Designing a helical minibinder against a lipocalin-like protein

The target is a lipocalin-like domain-containing protein from Flavobacteriaceae. The site combines strands and loops, with hydrophobic side chains scattered among polar and charged ones. The chemical problem is to cover the former without stripping water from the latter and leaving them unpartnered.

Target sequence: MILSFISCSEKIVGEWNVHKYQITKPGVENITLTNIGTMTFKSNHKGEKNLDYTVLGMQKKDNVSFTWKLTENYITIDSENSDFAKTWIILENKNSSQIWKSTNGENEVQTLELSK

Starting binder sequence: SDEEEREAMRRLFRDYRALFKQAGGADKVMDRAAERIERIDDDEDRRIMLKAVKSYLNGEDEEPMDEVMDNPNLFDVFIALLAEGVDLVEENQ

Modelled complex:
């Protein structure tokens, strides 16, 4: 019984490929970026990212360390100067696949898909 | 802290609500919510969830949602409703 607590939160730990980063906005063509780099989640709730991507002609490099807090339903990422530093609702949390969604409320949805 | 995390979640929920209202999907989200809430077996849980979701979608008091956030089973249902709401908005675009 007590051992079940140990296994609850650690599927995210490890190195993940950011397979997809998608921005959806009504009346505008979706922006879909694939294979933009990696995010590594450490068991001490710290992490590293190595991301390189271009949005609307603007290249972004995000090599900034982060911290994270995970519940069954959401993950909050804290990082300086990062498009990903916010709270994400978790739609899929498997050992080899993560799907997260968020919004800024301005008719725009962000989707992240991570894979190992 | 726990209060900072709860405030972050409230902000996210307001952003989702703004998305639903702007995209014209709020009625569809309410219909889907009714379907999921009807499947809740416990009468008290069903009452709590209905009150919280109605208040949320109507832009009323946020206190009813606190009871949902404090109940992991109800919170799971609410998160699923938000995800379905996004799918409905995306389909309407």
């Amino acid at each position: 019984m007590i051992l079940s607590f140990i296994s609850c939160s650690e599927k995210i730990v490890g190195e993940w490929n950011v397979h997809k980063y998608q921005i959806t906005k009504p009346g505008v063509e979706n922006i879909t970026l694939t294979n933009i780099g990696t995010m590594t989640f450490k068991s001490n709730h710290k992490g590293e990212k190595n991301l390189d991507y271009t949005v609307l002609g603007m290249q972004k490099k995000d090599n900034v360390s982060f911290t994270w807090k995970l519940t069954e339903n959401y993950i909050t990422i804290d990082s300086e100067n990062s498009d990903f530093a916010k709270t994400w609702i978790i739609l899929e949390n498997k050992n080899s696949s993560q799907i997260w969604k968020s919004t800024n409320g301005e008719n725009e949805v962000q989707t992240l898909e991570l894979s190992k | 802290s726990d209060e900072e995390e709860r405030e972050a979640m409230r902000r996210l929920f307001r952003d989702y609500r703004a998305l639903f209202k702007q995209a014209g999907g709020a009625d569809k989200v309410m219909d889907r919510a009714a379907e999921r809430i009807e499947r809740i077996d416990d009468d008290e849980d069903r009452r709590i969830m209905l009150k919280a979701v109605k208040s949320y979608l109507n832009g009323e008091d946020e206190e009813p949602m606190d009871e949902v956030m404090d109940n992991p089973n109800l919170f799971d249902v609410f998160i699923a409703l938000l995800a379905e709401g996004v799918d409905l908005v995306e389909e309407n675009q």

All structures and binding outcomes here come from computation, and none has been measured.

The binder starts with helices 1 and 5 against the target. Mutations are always in the binder, and the residues they touch are the target's. Each round starts from, and is compared with, the best design so far.

Round 1. Leucine 19, in helix 1 against the target's Asn107 and Val109, is mutated to tryptophan. The change is predicted to be deleterious and is dropped. No reliable binding pose emerges, suggesting that the indole is too bulky for this spot.

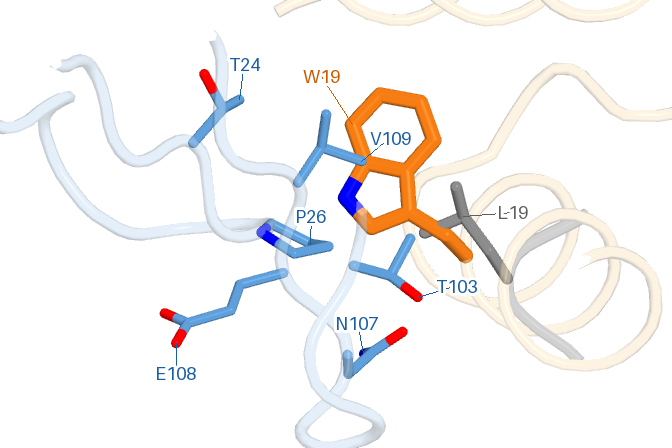
Leucine 19 to tryptophan near target Asn107 and Val109, with the old side chain gray, the new one orange and target residues blue. Each close-up shows one of several predicted models, with close polar atoms joined by dashes; the discussion ignores those that don't recur across predictions.

Round 2. Helix 1 takes aspartate 15 to asparagine, tyrosine 16 to phenylalanine, alanine 18 to glycine and alanine 23 to leucine. Asp15 touches Asn104; Tyr16 contacts Ile89 and Thr103 and hydrogen-bonds to the Lys101 backbone; Ala18 meets Gly105; Ala23 grazes Asn107. The set comes out ahead in the prediction and is kept. Asn15 adds Gly105, Phe16 trades the hydrogen bond for contact with Ser102, Gly18 loses steady contact, and Leu23 lies against Pro26 and Asn107. Better loop coverage may help, but no single mutation can be credited.

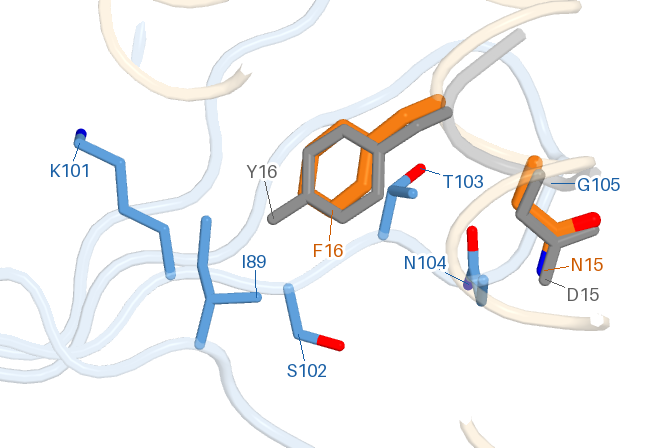
Tyrosine 16 to phenylalanine and aspartate 15 to asparagine, with target Ile89, Ser102, Thr103 and Asn104.

Round 3. The mutations are glutamine 22 to leucine, aspartate 76 to glutamine and glutamate 90 to aspartate. Binder Gln22 brushes Asn107, while in helix 5 Asp76 hydrogen-bonds to Asn73, and Glu90 touches Thr24 and forms a salt bridge with Lys101. The calculation disfavors the variant. Leu22 rests on Asn107, but Gln76 and the shorter Asp90 hardly reach their partners, so lost polar bonds are a plausible cost.

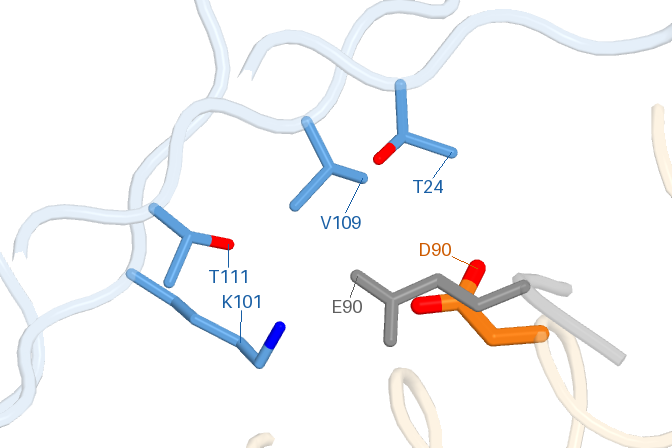
Glutamate 90 to aspartate, with target Thr24 and Lys101.

Round 4. Helix 1 receives alanine 8 to glycine, methionine 9 to serine and leucine 12 to alanine. Ala8 skims Thr87, Met9 lies on Tyr74, and Leu12 contacts Thr87. The result is computed to be strongly unfavorable, with no dependable pose. Smaller side chains probably leave the strands uncovered, and glycine may loosen the helix.

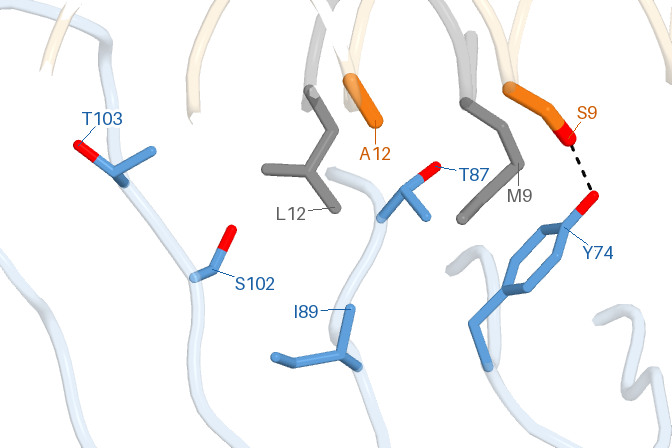
Leucine 12 to alanine and methionine 9 to serine, with target Tyr74 and Thr87.

Round 5. Isoleucine 79, in helix 5 against Asn73, is mutated to asparagine. This outperforms in silico and is carried forward. Asn79 retains Asn73 and both touches and hydrogen-bonds to Tyr74, which binder Leu12 and Phe13 now also contact. Although binder Asp76 loses its bond to Asn73, an amide seems to suit this polar edge better than a hydrocarbon.

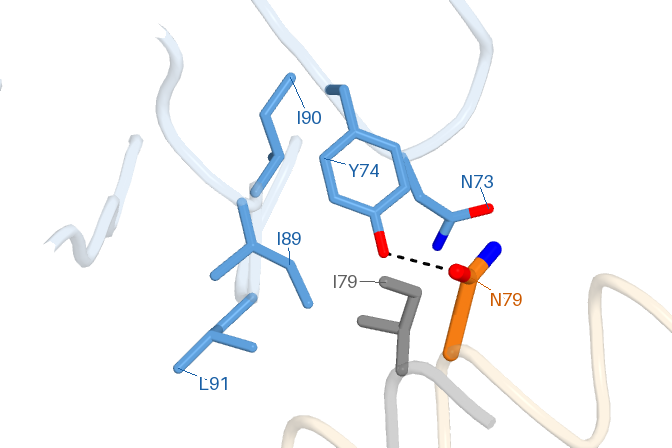
Isoleucine 79 to asparagine, with target Asn73 and Tyr74.

Round 6. This round tests serine 1 to leucine, leucine 19 to arginine and glutamate 90 to histidine. The Ser1 backbone bonds to Lys69; Leu19 contacts Thr103, Asn107 and Val109; Glu90 touches Val109 and pairs with Lys101. The variant falls far behind in the prediction and cannot be placed with confidence. Putting a charge beside Val109 and removing the partner of Lys101 could each contribute.

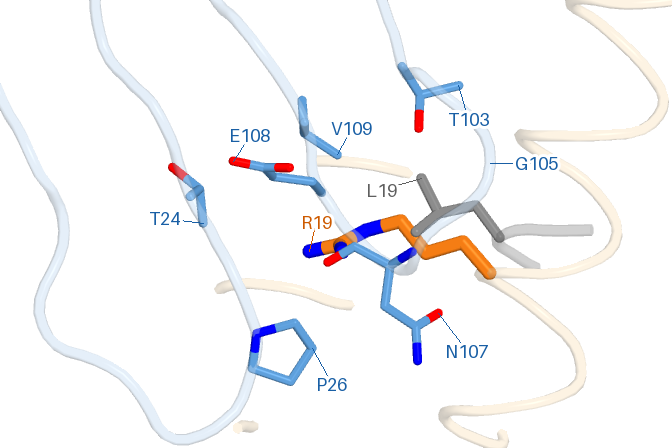
Leucine 19 to arginine, with target Thr103, Asn107 and Val109.

Round 7. The mutations are phenylalanine 13 to histidine, methionine 69 to alanine, leucine 74 to alanine and asparagine 79 to leucine. Phe13 touches Tyr74, Asn79 touches Asn73 and bonds to Tyr74, and binder Met69 and Leu74 have no lasting target contact. The set is predicted to be highly deleterious, and its pose is uncertain. Packing around target Tyr74 may suffer, and the alanines may weaken the binder's fold.

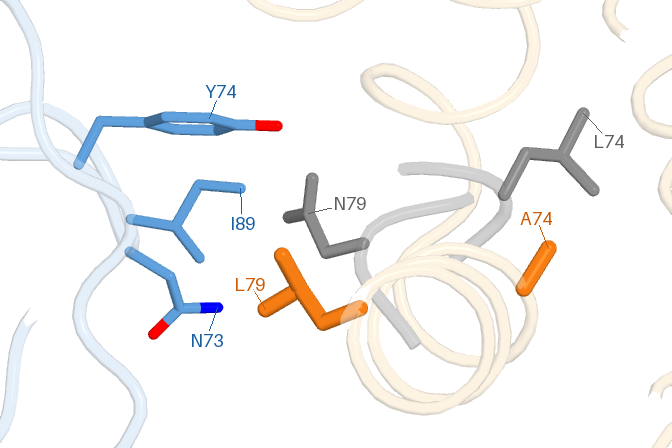
Asparagine 79 to leucine and leucine 74 to alanine, with target Asn73, Tyr74 and Ile89.

Round 8. Asparagine 79 to leucine is tested alone, replacing the side chain that contacts Asn73 and hydrogen-bonds to Tyr74. It underperforms by a wide margin in silico. Leu79 touches Asn73 and Ile89, but the hydrogen bond goes, as do the contacts of binder Leu12 and Phe13 with Tyr74. With both isoleucine and leucine trailing asparagine, hydrogen bonding appears to matter more here than hydrophobic bulk.

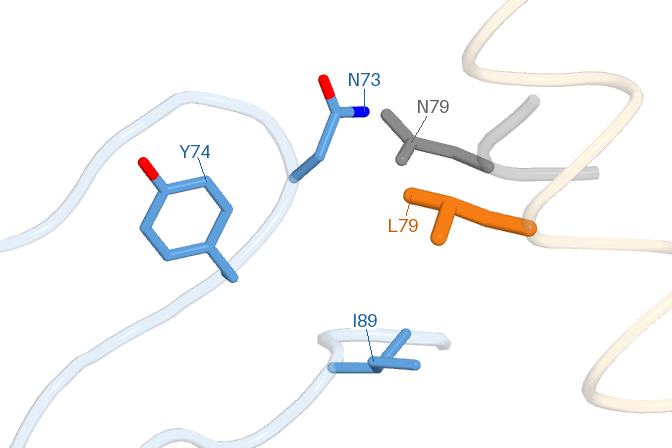
Asparagine 79 to leucine, with target Asn73, Tyr74 and Ile89.

Round 9. The binder takes glutamate 4 to aspartate, methionine 9 to leucine and aspartate 76 to serine. Glu4 has no steady partner, Met9 contacts Thr71 and Tyr74, and Asp76 sits near the like-charged Glu72. The combination is predicted to be beneficial and is kept. Leu9 preserves both contacts, while Asp4 and Ser76 make no persistent ones. Relief of repulsion from target Glu72 is a reasonable explanation, though it is not isolated.

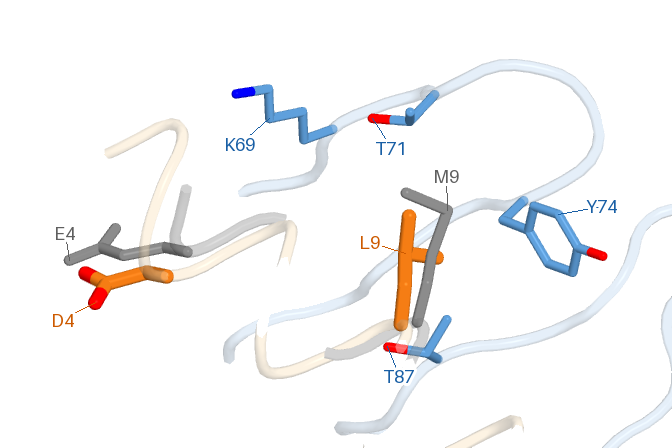
Methionine 9 to leucine and glutamate 4 to aspartate, with target Lys69, Thr71 and Tyr74.

Round 10. The mutations are phenylalanine 13 to tyrosine, asparagine 15 to serine, glutamine 22 to glutamate and leucine 82 to glutamine. Phe13 touches Tyr74; Asn15 spans Thr103 to Gly105, bonding to the Thr103 backbone; binder Gln22 touches Glu106 and bonds to the Asn107 backbone; Leu82 covers Tyr74 and Ile89. The variant comes out behind in the prediction. The pose shifts: Tyr13 and Gln82 contact Ile89 without Tyr74, Ser15 keeps only Thr103, and Glu22 bonds to Asn107. Thinner coverage of Tyr74 may be part of the cost.

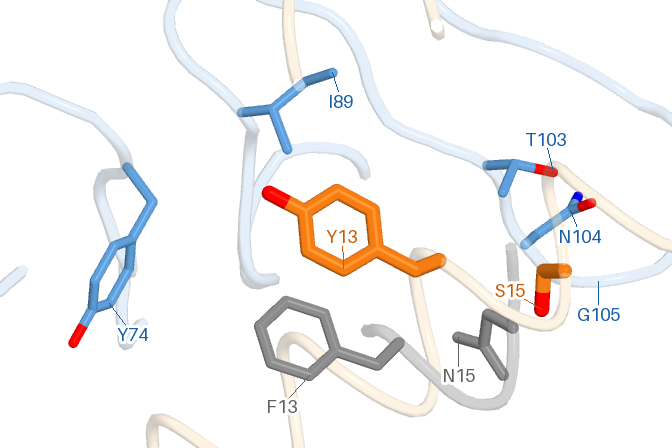
Asparagine 15 to serine and phenylalanine 13 to tyrosine, with target Tyr74, Ile89 and Thr103.

Round 11. This round combines alanine 8 to asparagine, phenylalanine 16 to tyrosine, leucine 19 to threonine and leucine 82 to glutamine. Ala8 grazes Thr76 and Thr87; Phe16 contacts Ile89, Ser102 and Thr103; Leu19 meets Thr103, Asn107 and Val109; Leu82 covers Tyr74 and Ile89. The calculation strongly disfavors it and finds no trustworthy pose. Each mutation adds polarity, which probably suits the surface around Ile89 and Val109 poorly.

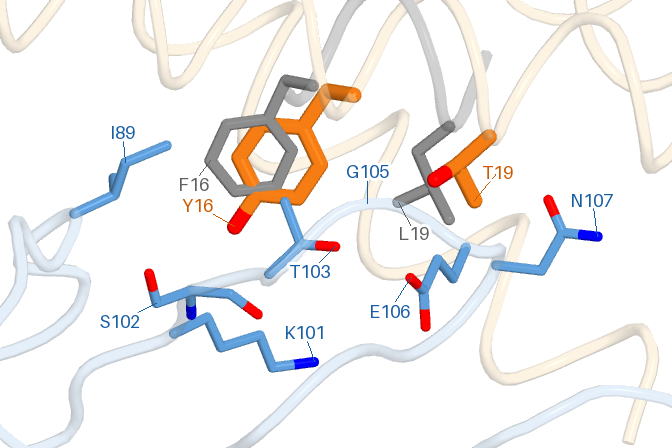
Leucine 19 to threonine and phenylalanine 16 to tyrosine, with target Ile89, Thr103 and Asn107.

Round 12. Helix 1 takes glutamate 5 to glycine, leucine 12 to tyrosine, phenylalanine 16 to tyrosine and leucine 19 to isoleucine. Glu5 touches Lys69 and bonds to Thr71 and Thr76, Leu12 contacts Tyr74 and Thr87, and Phe16 and Leu19 cover Ile89 and Val109 respectively. The set is computed to be very unfavorable, leaving the pose unresolved. Glycine cannot make the side-chain bonds of Glu5, and Tyr12 may crowd the strands.

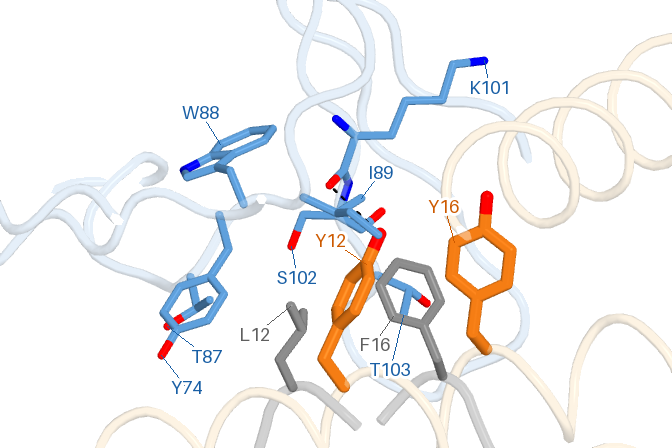
Leucine 12 to tyrosine and phenylalanine 16 to tyrosine, with target Tyr74, Thr87 and Ile89.

Round 13. The mutations are leucine 9 to alanine, leucine 12 to glycine and phenylalanine 13 to valine. All the original residues touch Tyr74, with Leu9 also on Thr71 and Leu12 on Thr87. The variant greatly underperforms in silico and has no convincing pose. As in round 4, shrinking this face probably removes needed hydrophobic packing.

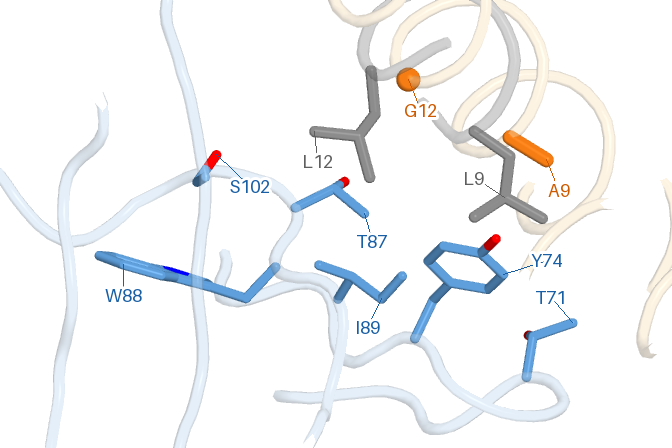
Leucine 12 to glycine and leucine 9 to alanine, overlaid on the earlier design's pose, with target Thr71, Tyr74 and Thr87.

Round 14. This round tests aspartate 2 to serine, phenylalanine 75 to tyrosine and glutamine 93 to asparagine. Asp2 forms a salt bridge with Lys69, Phe75 contacts Glu72 and Tyr74, and the terminal Gln93 touches Pro26. The prediction puts the variant far behind. Tyr75 keeps Tyr74 and Asn93 keeps Pro26, but the salt bridge disappears and binder Glu5 loses its bonds to Thr71 and Thr76. The start of helix 1 may be less well anchored.

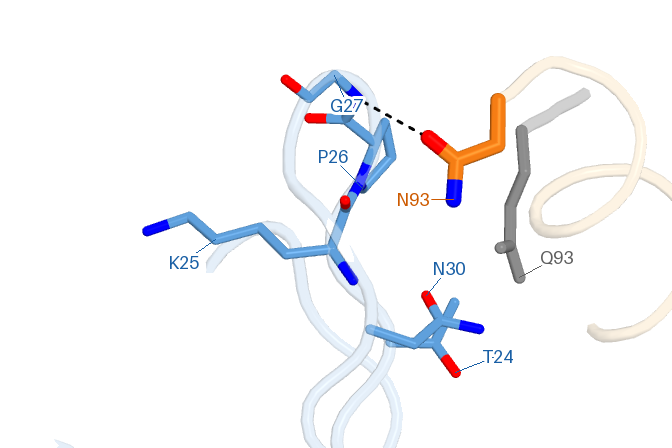
Glutamine 93 to asparagine, with target Lys25, Pro26 and Asn30.

Round 15. The binder receives phenylalanine 13 to isoleucine, asparagine 15 to aspartate and asparagine 92 to glutamate. Phe13 rests on Tyr74, Asn15 spans Thr103 to Gly105 with a bond to the Thr103 backbone, and Asn92 has no stable partner. These are predicted to be strongly deleterious together. Ile13 scarcely reaches Tyr74, Asp15 retains only Gly105, and Glu92 gains nothing. The lost packing and hydrogen bond may outweigh a new salt bridge from binder Glu5 to Lys69.

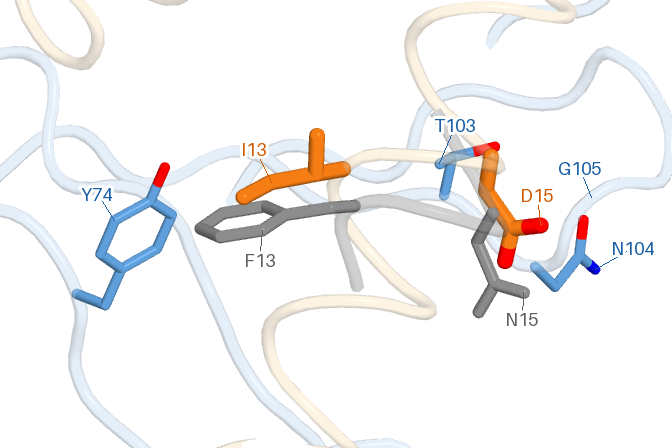
Asparagine 15 to aspartate and phenylalanine 13 to isoleucine, with target Tyr74, Thr103 and Gly105.

Round 16. Helix 5 takes phenylalanine 75 to methionine, phenylalanine 78 to arginine and asparagine 79 to aspartate. Phe75 contacts Glu72 and Tyr74, Phe78 brushes Tyr74, and Asn79 touches Asn73 and bonds to Tyr74. The set is heavily disfavored by the calculation, with no credible pose. Asp79 cannot donate a side-chain hydrogen bond, and Arg78 may disturb the binder's own packing.

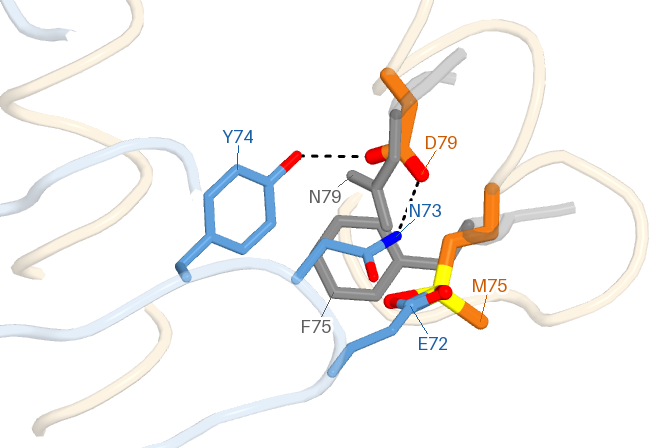
Asparagine 79 to aspartate and phenylalanine 75 to methionine, with target Glu72, Asn73 and Tyr74.

Round 17. The mutations are leucine 12 to histidine, phenylalanine 16 to glutamine, phenylalanine 75 to isoleucine and alanine 83 to tyrosine. Leu12 contacts Tyr74 and Thr87; Phe16 meets Ile89, Ser102 and Thr103; Phe75 touches Glu72 and Tyr74; Ala83 skims Ile89 and Leu91. The variant is computed to be highly unfavorable and cannot be reliably positioned. Polar groups on the hydrophobic face of helix 1 and crowding by Tyr83 are both possible causes.

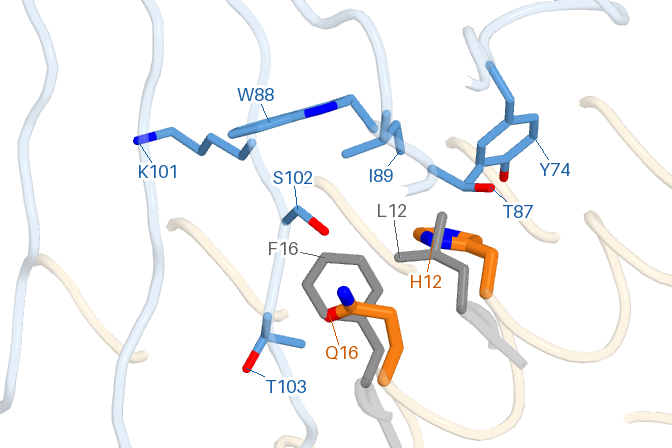
Leucine 12 to histidine and phenylalanine 16 to glutamine, overlaid on the earlier design's pose, with target Tyr74, Thr87 and Ile89.

Round 18. This round combines asparagine 15 to threonine, leucine 23 to valine and phenylalanine 75 to methionine. Asn15 spans Thr103 to Gly105, bonding to the Thr103 backbone; Leu23 contacts Pro26 and Asn107; Phe75 touches Glu72 and Tyr74. The variant is favored by the calculation and is kept. Thr15 holds only Thr103, Val23 just reaches Pro26, and Met75 lies on Asn73, so these contacts alone do not explain the gain. A shift in pose may: binder Glu5 and Leu9 leave Thr71, Glu5 pairs with Lys69, Leu9 gains Thr87, and Leu12 gains Ile89.

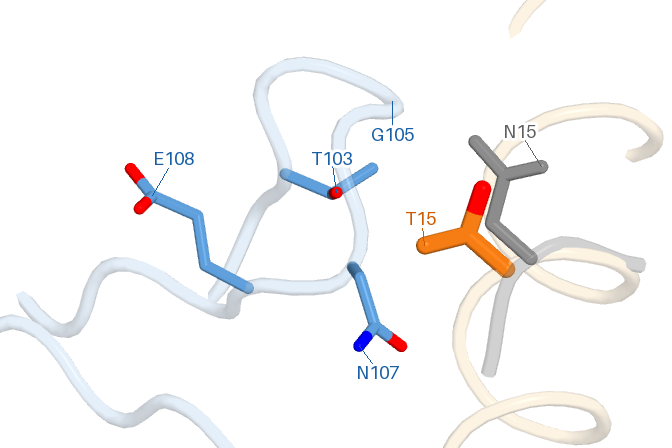
Asparagine 15 to threonine, with the old binder overlaid on the new pose, beside target Thr103, Gly105 and Asn107.

Round 19. The mutations are arginine 11 to glutamate, threonine 15 to asparagine and methionine 75 to threonine. Arg11 has no steady contact, Thr15 touches Thr103, and Met75 touches Asn73. The variant comes out far behind in the prediction. Glu11 stays unpartnered, Asn15 moves to Gly105, and Thr75 meets Asn73 and Tyr74. Binder Leu9 loses Thr87 and Leu12 loses Ile89, suggesting that the strand packing gained in round 18 matters.

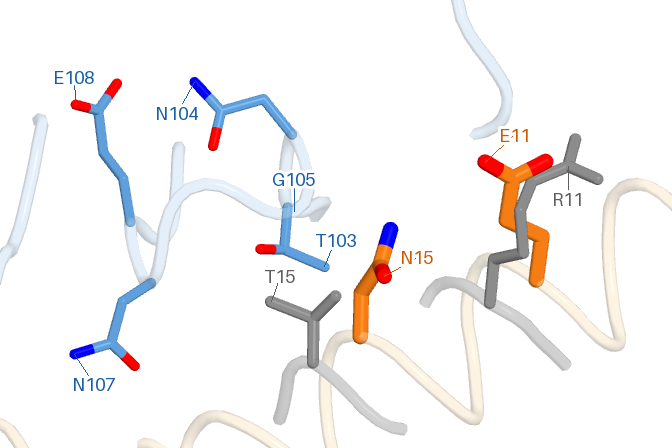
Threonine 15 to asparagine and arginine 11 to glutamate, with target Thr103, Gly105 and Asn107.

The best design overall is that of round 18, which builds on rounds 2, 5 and 9. It is predicted to be far better than the start, with a confidently modelled interface.

Final binder sequence: SDEDEREALRRLFRTFRGLFKQVGGADKVMDRAAERIERIDDDEDRRIMLKAVKSYLNGEDEEPMDEVMDNPNLMSVFNALLAEGVDLVEENQ

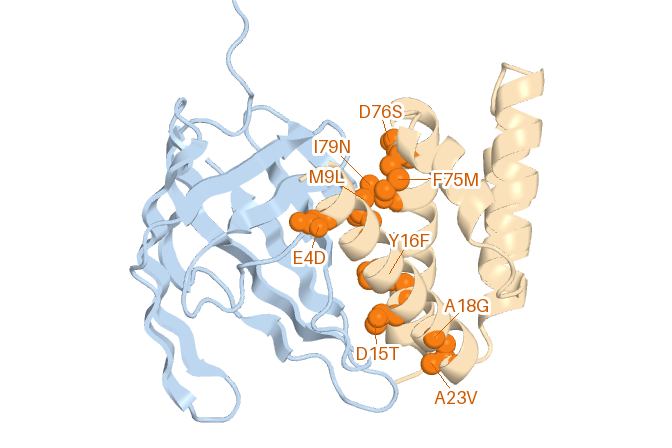
The final complex, with the target pale blue, the binder pale orange and side chains that differ from the start as orange spheres.

The predictions favor a hydrophobic center with polar attachments around it. On helix 1, Leu9, Leu12, Phe16 and Leu19 cover the target's Tyr74, Thr87, Ile89 and Val109. On helix 5, Leu82, Ala83 and Val86 add coverage of Ile89, Leu91 and Val109. The clearest single preference is asparagine at binder position 79, which in the final model hydrogen-bonds to the backbone of target Asn73 and Ile90.

At the edges, the favored design places acidic Asp2 and Glu5 by target Lys69, neutral Ser76 by the Glu72 loop, and Thr15 against Thr103. Binder Gln22 hydrogen-bonds to Asn107, Glu90 to the target's Gln22 and Thr24, and Gln93 to the loop from Lys25 to Asn30.

The predictions argue against isoleucine or leucine at binder position 79 and tryptophan at 19. Less certainly, because these mutations come in groups, they disfavor shrinking positions 9 and 12, adding polarity at 12, 16, 19 or 82, and removing the acids at 2, 5 and 90.